Interviewer: The target is a LexA repressor DNA-binding domain-containing protein from Streptomyces.

Target sequence: MHRVEHLTDIQERILRCIRQAIVDHGEAPTVREIGDAVGMSSRSSVHYQLVELEAKHAIVREPGRSRGIRLA

Starting nanobody, numbered sequentially along the chain: QVQLQESGGGLVQAGGSLRLSCTTSGFTFSVSDLSWFRQAPGEEREFVGAIKVLREIIDYADSVKGRFTISRDNAKNTFYLQMNSLKTEDTAVYYCAKRRFNGVSPRASEYAYWGQGTQVTVSS

Predicted starting complex, target first:
């Protein structure tokens, strides 16, 4: 089975945001910072996309941490 | 280690043109949002425009729309402001600025990194 699933356009932008933050700063962006970077004002909309990205094995999230996103 | 350095300022007559450069280092330029601000004497820093890389949008303050153009050159890690049809009210010190994480804001207080600024003076 292919480990990397098809990402939507917004999911690709979110993943690029996460990768850039980790490369440049050594820490993941918050949900709010992701929304700012990709133009999503709703935290629930960003959260939905993060759930989808985790289901697609692109990221791993640590519950209860604002900067708990890691790359899979 | 994020570094921003503006250049290209000077004296120009109203109606003229000038191109500002912001040379950068210490971050991943090709995916990073960057903004231009300006500050006239006795005034607060005013948002001029920004590139929102992951949104593929370039945004401008209303006062400069149609006259100013933002661009960049990834090979040179350089962010540009082309200013055409300059007016005396465009006289200011111009700054490039970066937030710690991607995103753009009209509020200067949200930016972590600033260049030293370059003076633009528009004479009548």
């Amino acid at each position: 089975m292919h480990r990397v699933e098809h990402l939507t356009d917004i999911q690709e932008r979110i993943l690029r945001c996460i990768r850039q933050a980790i490369v440049d700063h050594g820490e993941a962006p918050t949900v709010r910072e992701i929304g700012d970077a990709v133009g999503m004002s709703s935290r629930s909309s960003v959260h939905y996309q993060l759930v989808e990205l985790e289901a697609k094995h692109a990221i791993v999230r640590e519950p209860g941490r604002s900067r708990g996103i890691r790359l899979a | 280690q994020v570094q921003l350095q503006e250049s290209g300022g000077g004296l120009v007559q109203a109606g003229g043109s000038l191109r500002l450069s912001c040379t950068t280092s210490g971050f991943t330029f090709s995916v990073s949002d960057l903004s231009w601000f300006r500050q006239a004497p006795g005034e607060e820093r005013e948002f001029v425009g920004a590139i929102k890389v992951l949104r593929e949008i370039i945004d401008y303050a209303d006062s400069v729309k149609g006259r100013f153009t933002i661009s960049r050159d990834n090979a040179k890690n350089t962010f540009y402001l082309q200013m055409n049809s300059l007016k005396t009210e465009d006289t200011a010190v111009y700054y490039c600025a970066k937030r710690r994480f991607n995103g753009v804001s009209p509020r200067a207080s949200e930016y972590a990194y600033w260049g030293q600024g370059t003076q633009v003076t528009v004479s009548s």

All structures and effects on binding here are computed, not measured in experiments.

The first mutant carries T28->V, S32->I and R55->K. Would it be preferred over the starting design?

Designer: Binder T28 hydrogen-bonds to target D24 through both backbone and side chain. S32 grazes target Q20 and D24, and R55 rests on target A37, V38 and G39. No, the start is predicted to bind better and remains the working design. The mutant has no reliable pose, so no single mutation can be blamed.

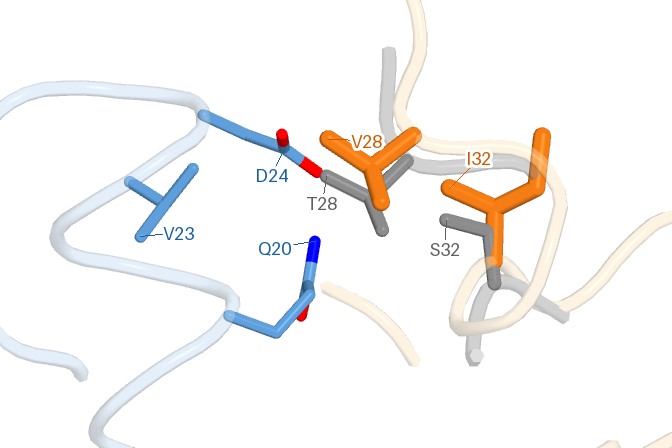
T28->V and S32->I are overlaid on the earlier pose near target Q20, V23 and D24, with old side chains gray, new ones orange and target residues blue. Dashes in these pictures mark polar contacts in a single prediction; the description keeps to bonds found in a majority of the models.

Interviewer: What happens to binding with V104->A?

Designer: V104, in CDR3, has no lasting contact with the target. Predicted binding improves greatly, and this becomes the working design. Alanine makes no steady contact either, but binder E56 gains a salt bridge to target R13. The benefit may be indirect, perhaps through how the loop settles.

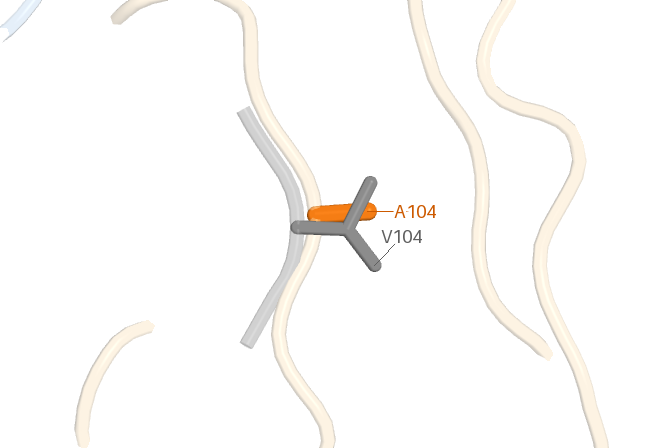
V104->A is shown, with no target residue near enough to draw.

Interviewer: What does T28->R do?

Designer: It replaces the CDR1 threonine that hydrogen-bonds to target D24. Modelled binding weakens sharply, so T28 stays. No dependable pose emerges. Although arginine complements aspartate in charge, it probably cannot reproduce the short reach of threonine's hydroxyl.

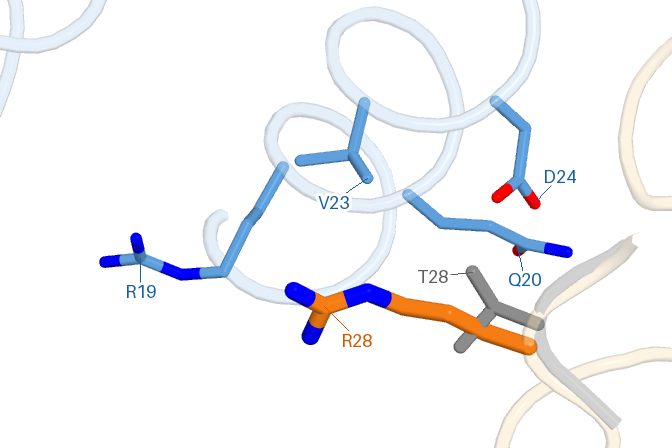
T28->R is shown with target R19, Q20, V23 and D24.

Interviewer: Is the R55->A mutant worse at binding?

Designer: R55, in CDR2, lies against target A37, V38 and G39. No, it is predicted to be better, and A55 is carried forward. Alanine packs against target V38, and its backbone hydrogen-bonds to that of target A37. A small side chain probably lets the main chains approach. The gain comes despite losing binder E56's salt bridge to target R13.

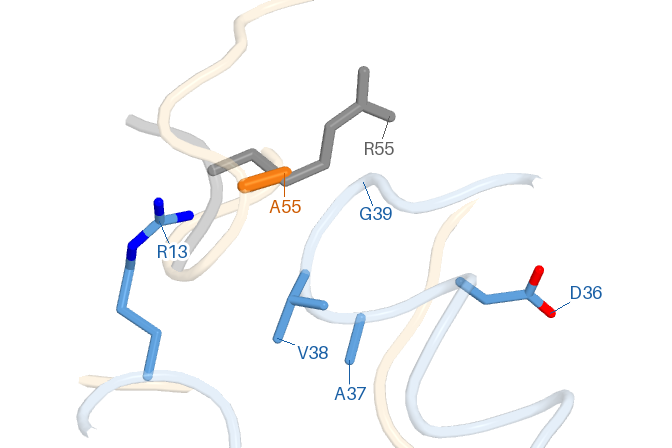
R55->A is shown with target R13 and D36 through G39.

Interviewer: Would V31->L be preferred over the working design?

Designer: V31, in CDR1, leans on target Q20. No, neither is predicted to bind better, so the working design is unchanged. Leucine meets the same glutamine, which binder T28 now also touches, but the extra bulk seems to add little.

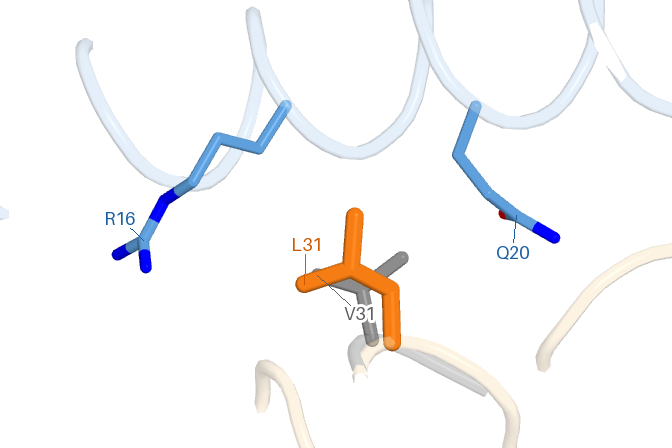
V31->L is shown with target R16 and Q20.

Interviewer: What happens when the binder carries E56->D and G103->A?

Designer: E56, in CDR2, sits near the like charge of target D9, while G103, in CDR3, skims target D36 and A37. Binding is expected to deteriorate, and neither is kept. D56 has no stable contact, and A103 presses on target D36. Binder R99 loses its salt bridge to that aspartate, and F101 loses contact with target P29. The added methyl may crowd CDR3, though the two mutations aren't separated.

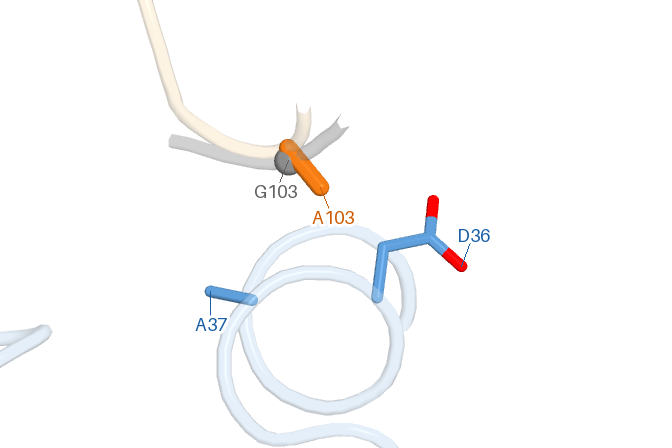
G103->A is shown with target D36 and A37.

Interviewer: What does L54->G do to binding?

Designer: L54, in CDR2, packs against target R16 and C17, and its backbone hydrogen-bonds to target R13. Predicted binding weakens greatly, so leucine stays. There is no trustworthy pose, but glycine presumably gives up hydrophobic packing and loosens the loop.

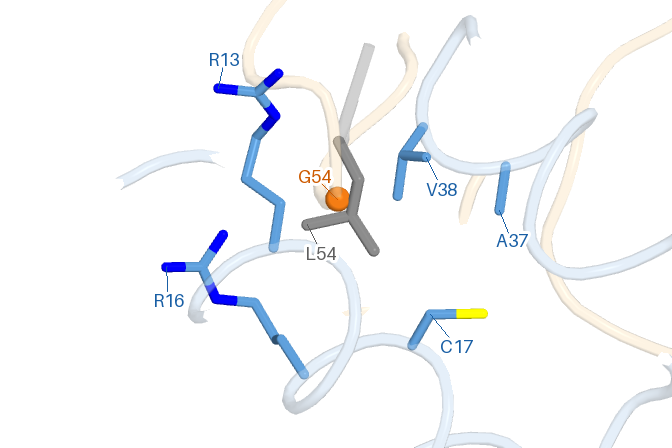
L54->G is shown with target R13, R16, C17, A37 and V38.

Interviewer: Is a mutant with R99->N and G103->Y worse?

Designer: In CDR3, R99 forms a salt bridge with target D36 while lying near the positive target R32, and G103 brushes target D36 and A37. Yes, it is computed to be far worse and is dropped. N99 loses steady contact, and Y103 lies on target D36. Binder R100 and F101 lose packing against target H25 and P29 respectively, although E56 regains its bridge to target R13. Together the mutations may displace CDR3.

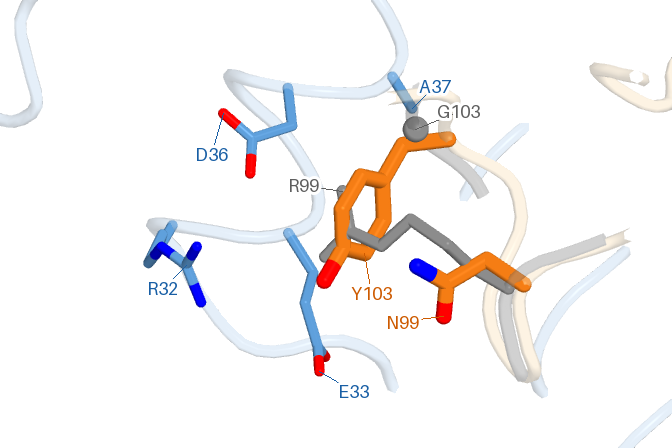
R99->N and G103->Y are shown with target R32, E33, D36 and A37.

Interviewer: Would V31->L, I57->T and P106->R together be preferred?

Designer: V31 touches target Q20, while I57 in CDR2 and P106 in CDR3 have no persistent contacts. Yes, this mutant is predicted to bind better, and all three join the working design. L31 still meets target Q20, and T57 and R106 find no steady partner. Binder T28 gains packing against target Q20, as does E56 against target R13. Since V31->L alone is neutral, one or both of the others probably contribute, perhaps through loop shape.

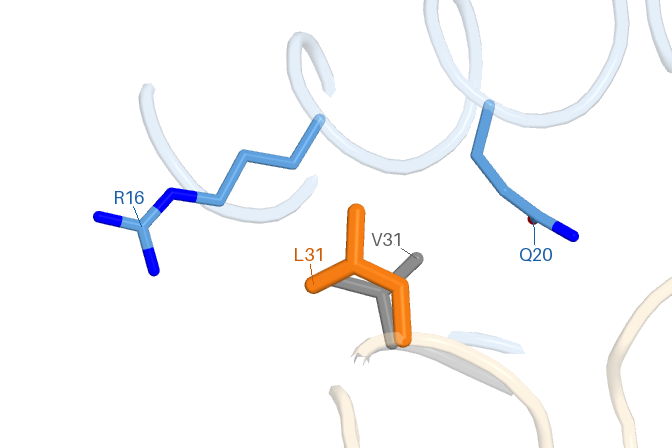
V31->L is shown beside target R16 and Q20.

Interviewer: What happens with T28->N?

Designer: T28 now rests on target Q20 as well as hydrogen-bonding to target D24. Modelled binding deteriorates severely, so threonine stays. Asparagine holds no steady contact, binder L31 leaves target Q20, and binder N102 leaves target A37. A new salt bridge from binder E110 to target R32 also brings that glutamate near the negative target D36. The binder seems to shift, suggesting that polarity alone cannot replace threonine's geometry.

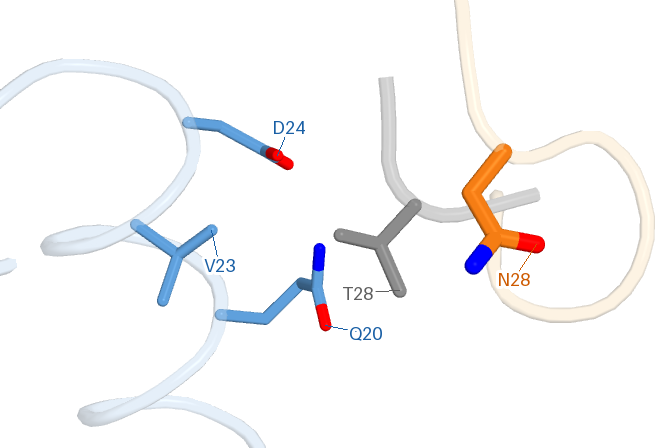
T28->N is shown with target Q20, V23 and D24.

Interviewer: What do T28->I, L31->S and A55->R do?

Designer: T28 bonds to target D24, both T28 and L31 touch target Q20, and A55 engages target A37 and V38. Predicted binding weakens greatly, and none is kept. I28 packs against target Q20, V23 and D24, keeping the backbone bond but lacking the hydroxyl. S31 only grazes the target. R55 bonds to the backbone of target D36 instead of A37, and binder R99 loses its salt bridge. These losses probably outweigh the new contacts, though each mutation's share is unclear.

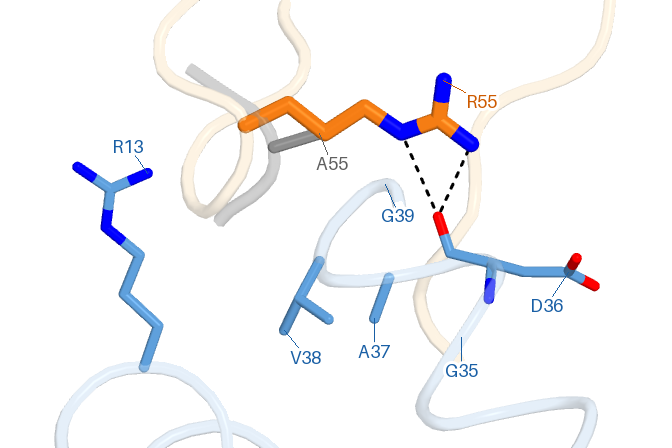
A55->R is shown with target R13 and G35 through G39.

Interviewer: Is the mutant with F27->K, R100->T and F101->R worse?

Designer: F27, in CDR1, scarcely reaches target D24. In CDR3, R100 packs against target H25, bonds to it through the backbone and pairs with target E27. F101 nestles among target A21, H25, E27, P29, E33 and R67. Yes, it is predicted to be much worse and is set aside. No convincing pose forms, plausibly because two well-connected CDR3 side chains go at once.

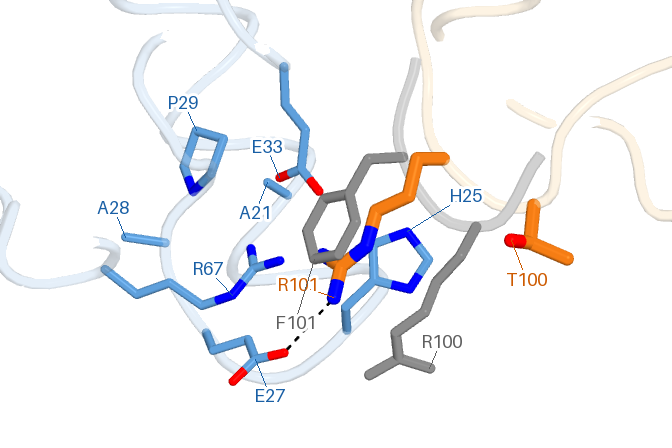
R100->T and F101->R are shown with target A21, H25, E27, P29, E33 and R67.

Interviewer: Would T28->L with F101->R be preferred?

Designer: T28 holds target D24 and touches Q20, and F101 covers that broad patch around target H25. No, the working design is expected to bind far better and stays. The mutant's pose is uncertain. Leucine lacks the hydroxyl, and arginine probably replaces a flat ring poorly, even near glutamates. Either or both could be responsible.

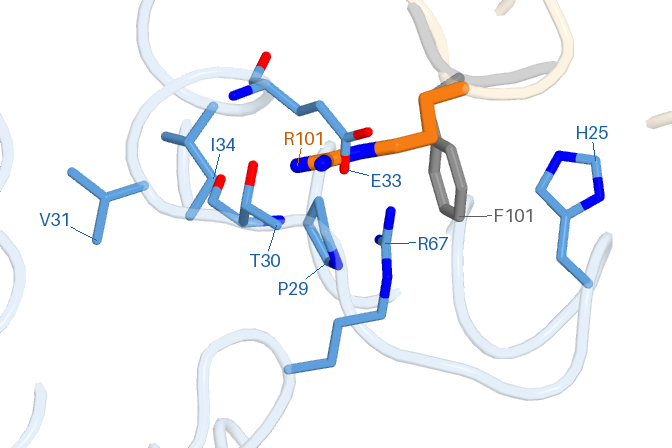
F101->R is overlaid on the earlier pose near target H25, P29, E33 and R67.

Interviewer: What happens with L31->F, L54->F and R99->K?

Designer: L31 contacts target Q20, L54 sits against target R16, C17 and V38, and R99 pairs with target D36. Computed binding deteriorates, so none is adopted. Both phenylalanines keep the leucines' contacts, with F54 also reaching target Q20, but K99 hardly meets target D36. The lost salt bridge or a poorer fit of the rings could explain it.

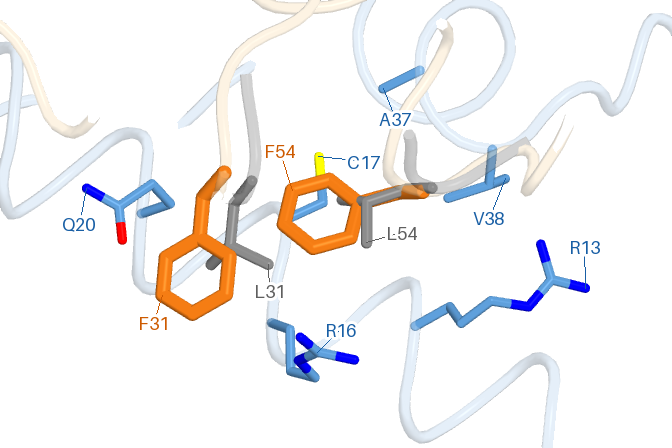
L31->F and L54->F are shown with target R13, R16, C17, Q20, A37 and V38.

Interviewer: What do K52->Y and R100->Y do?

Designer: K52, in CDR2, has no regular target contact, while R100 engages target H25 and forms a salt bridge with target E27. They strengthen predicted binding, and both enter the working design. Y100 keeps the H25 contacts and hydrogen-bonds to E27, while Y52 has no steady partner. Binder R99 loses its bridge to target D36, and T28 its packing against target Q20. Tyrosine's ring may suit the histidine, but an indirect effect of Y52 is also possible.

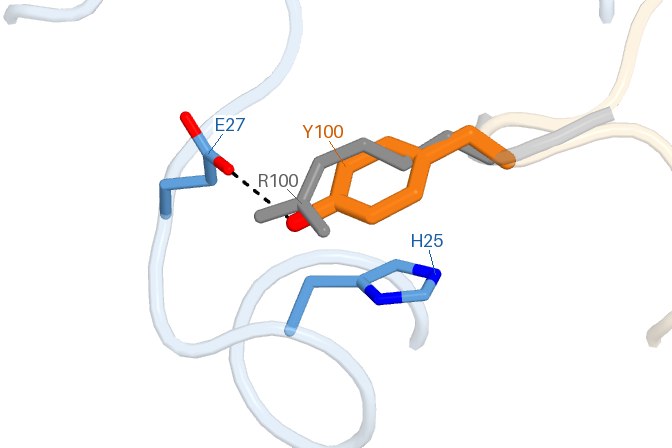
R100->Y is shown with target H25 and E27.

Interviewer: Is a mutant with Y100->R, A104->R and R107->D worse?

Designer: All lie in CDR3, where Y100 engages target H25 and E27, A104 brushes target D36, and R107 makes no lasting contact. Yes, it is predicted to be worse, so the working design stands. R100 restores the salt bridge to target E27, and contacts at the other two positions hardly change. That fits a preference for tyrosine at 100 without isolating it.

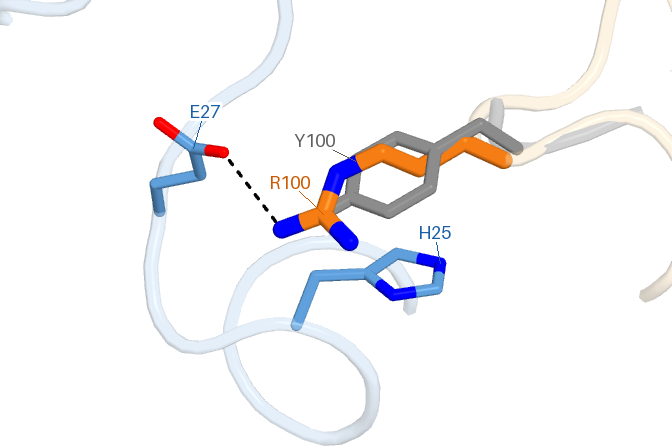
Y100->R is shown with target H25 and E27.

Interviewer: Would A55->L be preferred?

Designer: A55 has the backbone bond to target A37 and touches target V38. No, the working design is modelled to bind far better, and alanine stays. Leucine still reaches V38 but loses that bond, and binder E56 slips off target R13. A new hydrogen bond from binder S32 to target Q20 doesn't compensate. The larger side chain probably holds the backbones apart.

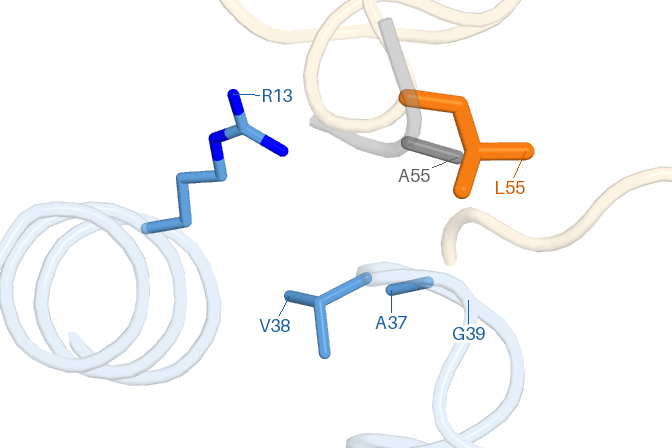
A55->L is shown with target R13, A37, V38 and G39.

Interviewer: What happens with G103->N?

Designer: G103 makes only glancing contact with target D36 and A37. Predicted binding deteriorates sharply, so glycine stays. Asparagine packs against target D36, while binder Y100 and F101 both lose contact with target E27, although binder S32 and L54 gain contacts. A side chain here likely pushes CDR3 out of place, consistent with the mutants containing A103 and Y103.

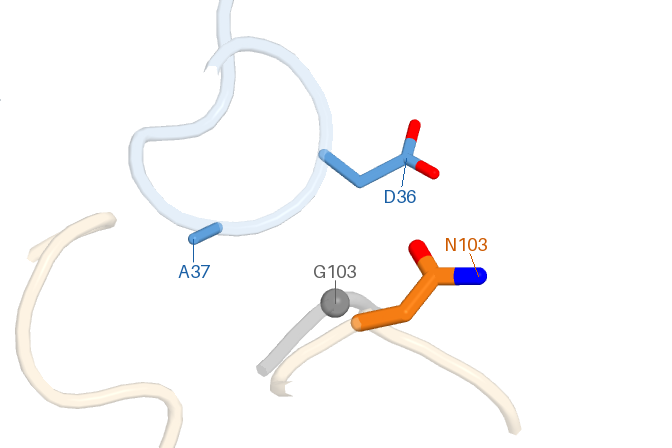
G103->N is shown with target D36 and A37.

Interviewer: Which design comes out best overall?

Designer: The one carrying V31->L, K52->Y, R55->A, I57->T, R100->Y, V104->A and P106->R. It is predicted to bind far better than the start, with a confidently modelled interface.

Its sequence: QVQLQESGGGLVQAGGSLRLSCTTSGFTFSLSDLSWFRQAPGEEREFVGAIYVLAETIDYADSVKGRFTISRDNAKNTFYLQMNSLKTEDTAVYYCAKRYFNGASRRASEYAYWGQGTQVTVSS

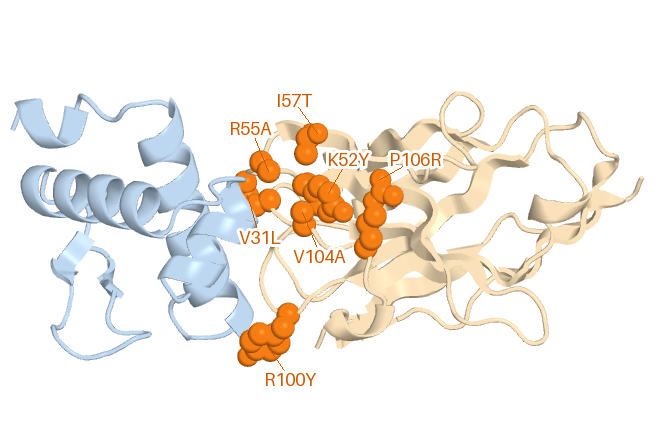
The final complex is shown with the target pale blue, the binder pale orange and side chains that differ from the start as orange spheres.

Interviewer: What does this target want from a binder?

Designer: In CDR1, the predictions favor threonine at 28 for hydrogen bonds to target D24, and valine or leucine at 31 against target Q20. In CDR2, they favor leucine at 54 against target R16 and C17, and a small alanine at 55 so the backbone can meet target A37. In CDR3, they favor aromatic Y100 and F101 around target H25 and E27, though that evidence comes from combined mutations. They also favor glycine at 103, and alanine over valine at 104.

They argue against replacing T28, stripping the side chain from 54, or adding bulk at 55 or 103. Salt bridges alone are a poor guide, since predicted binding can improve when one is lost and worsen when one is gained.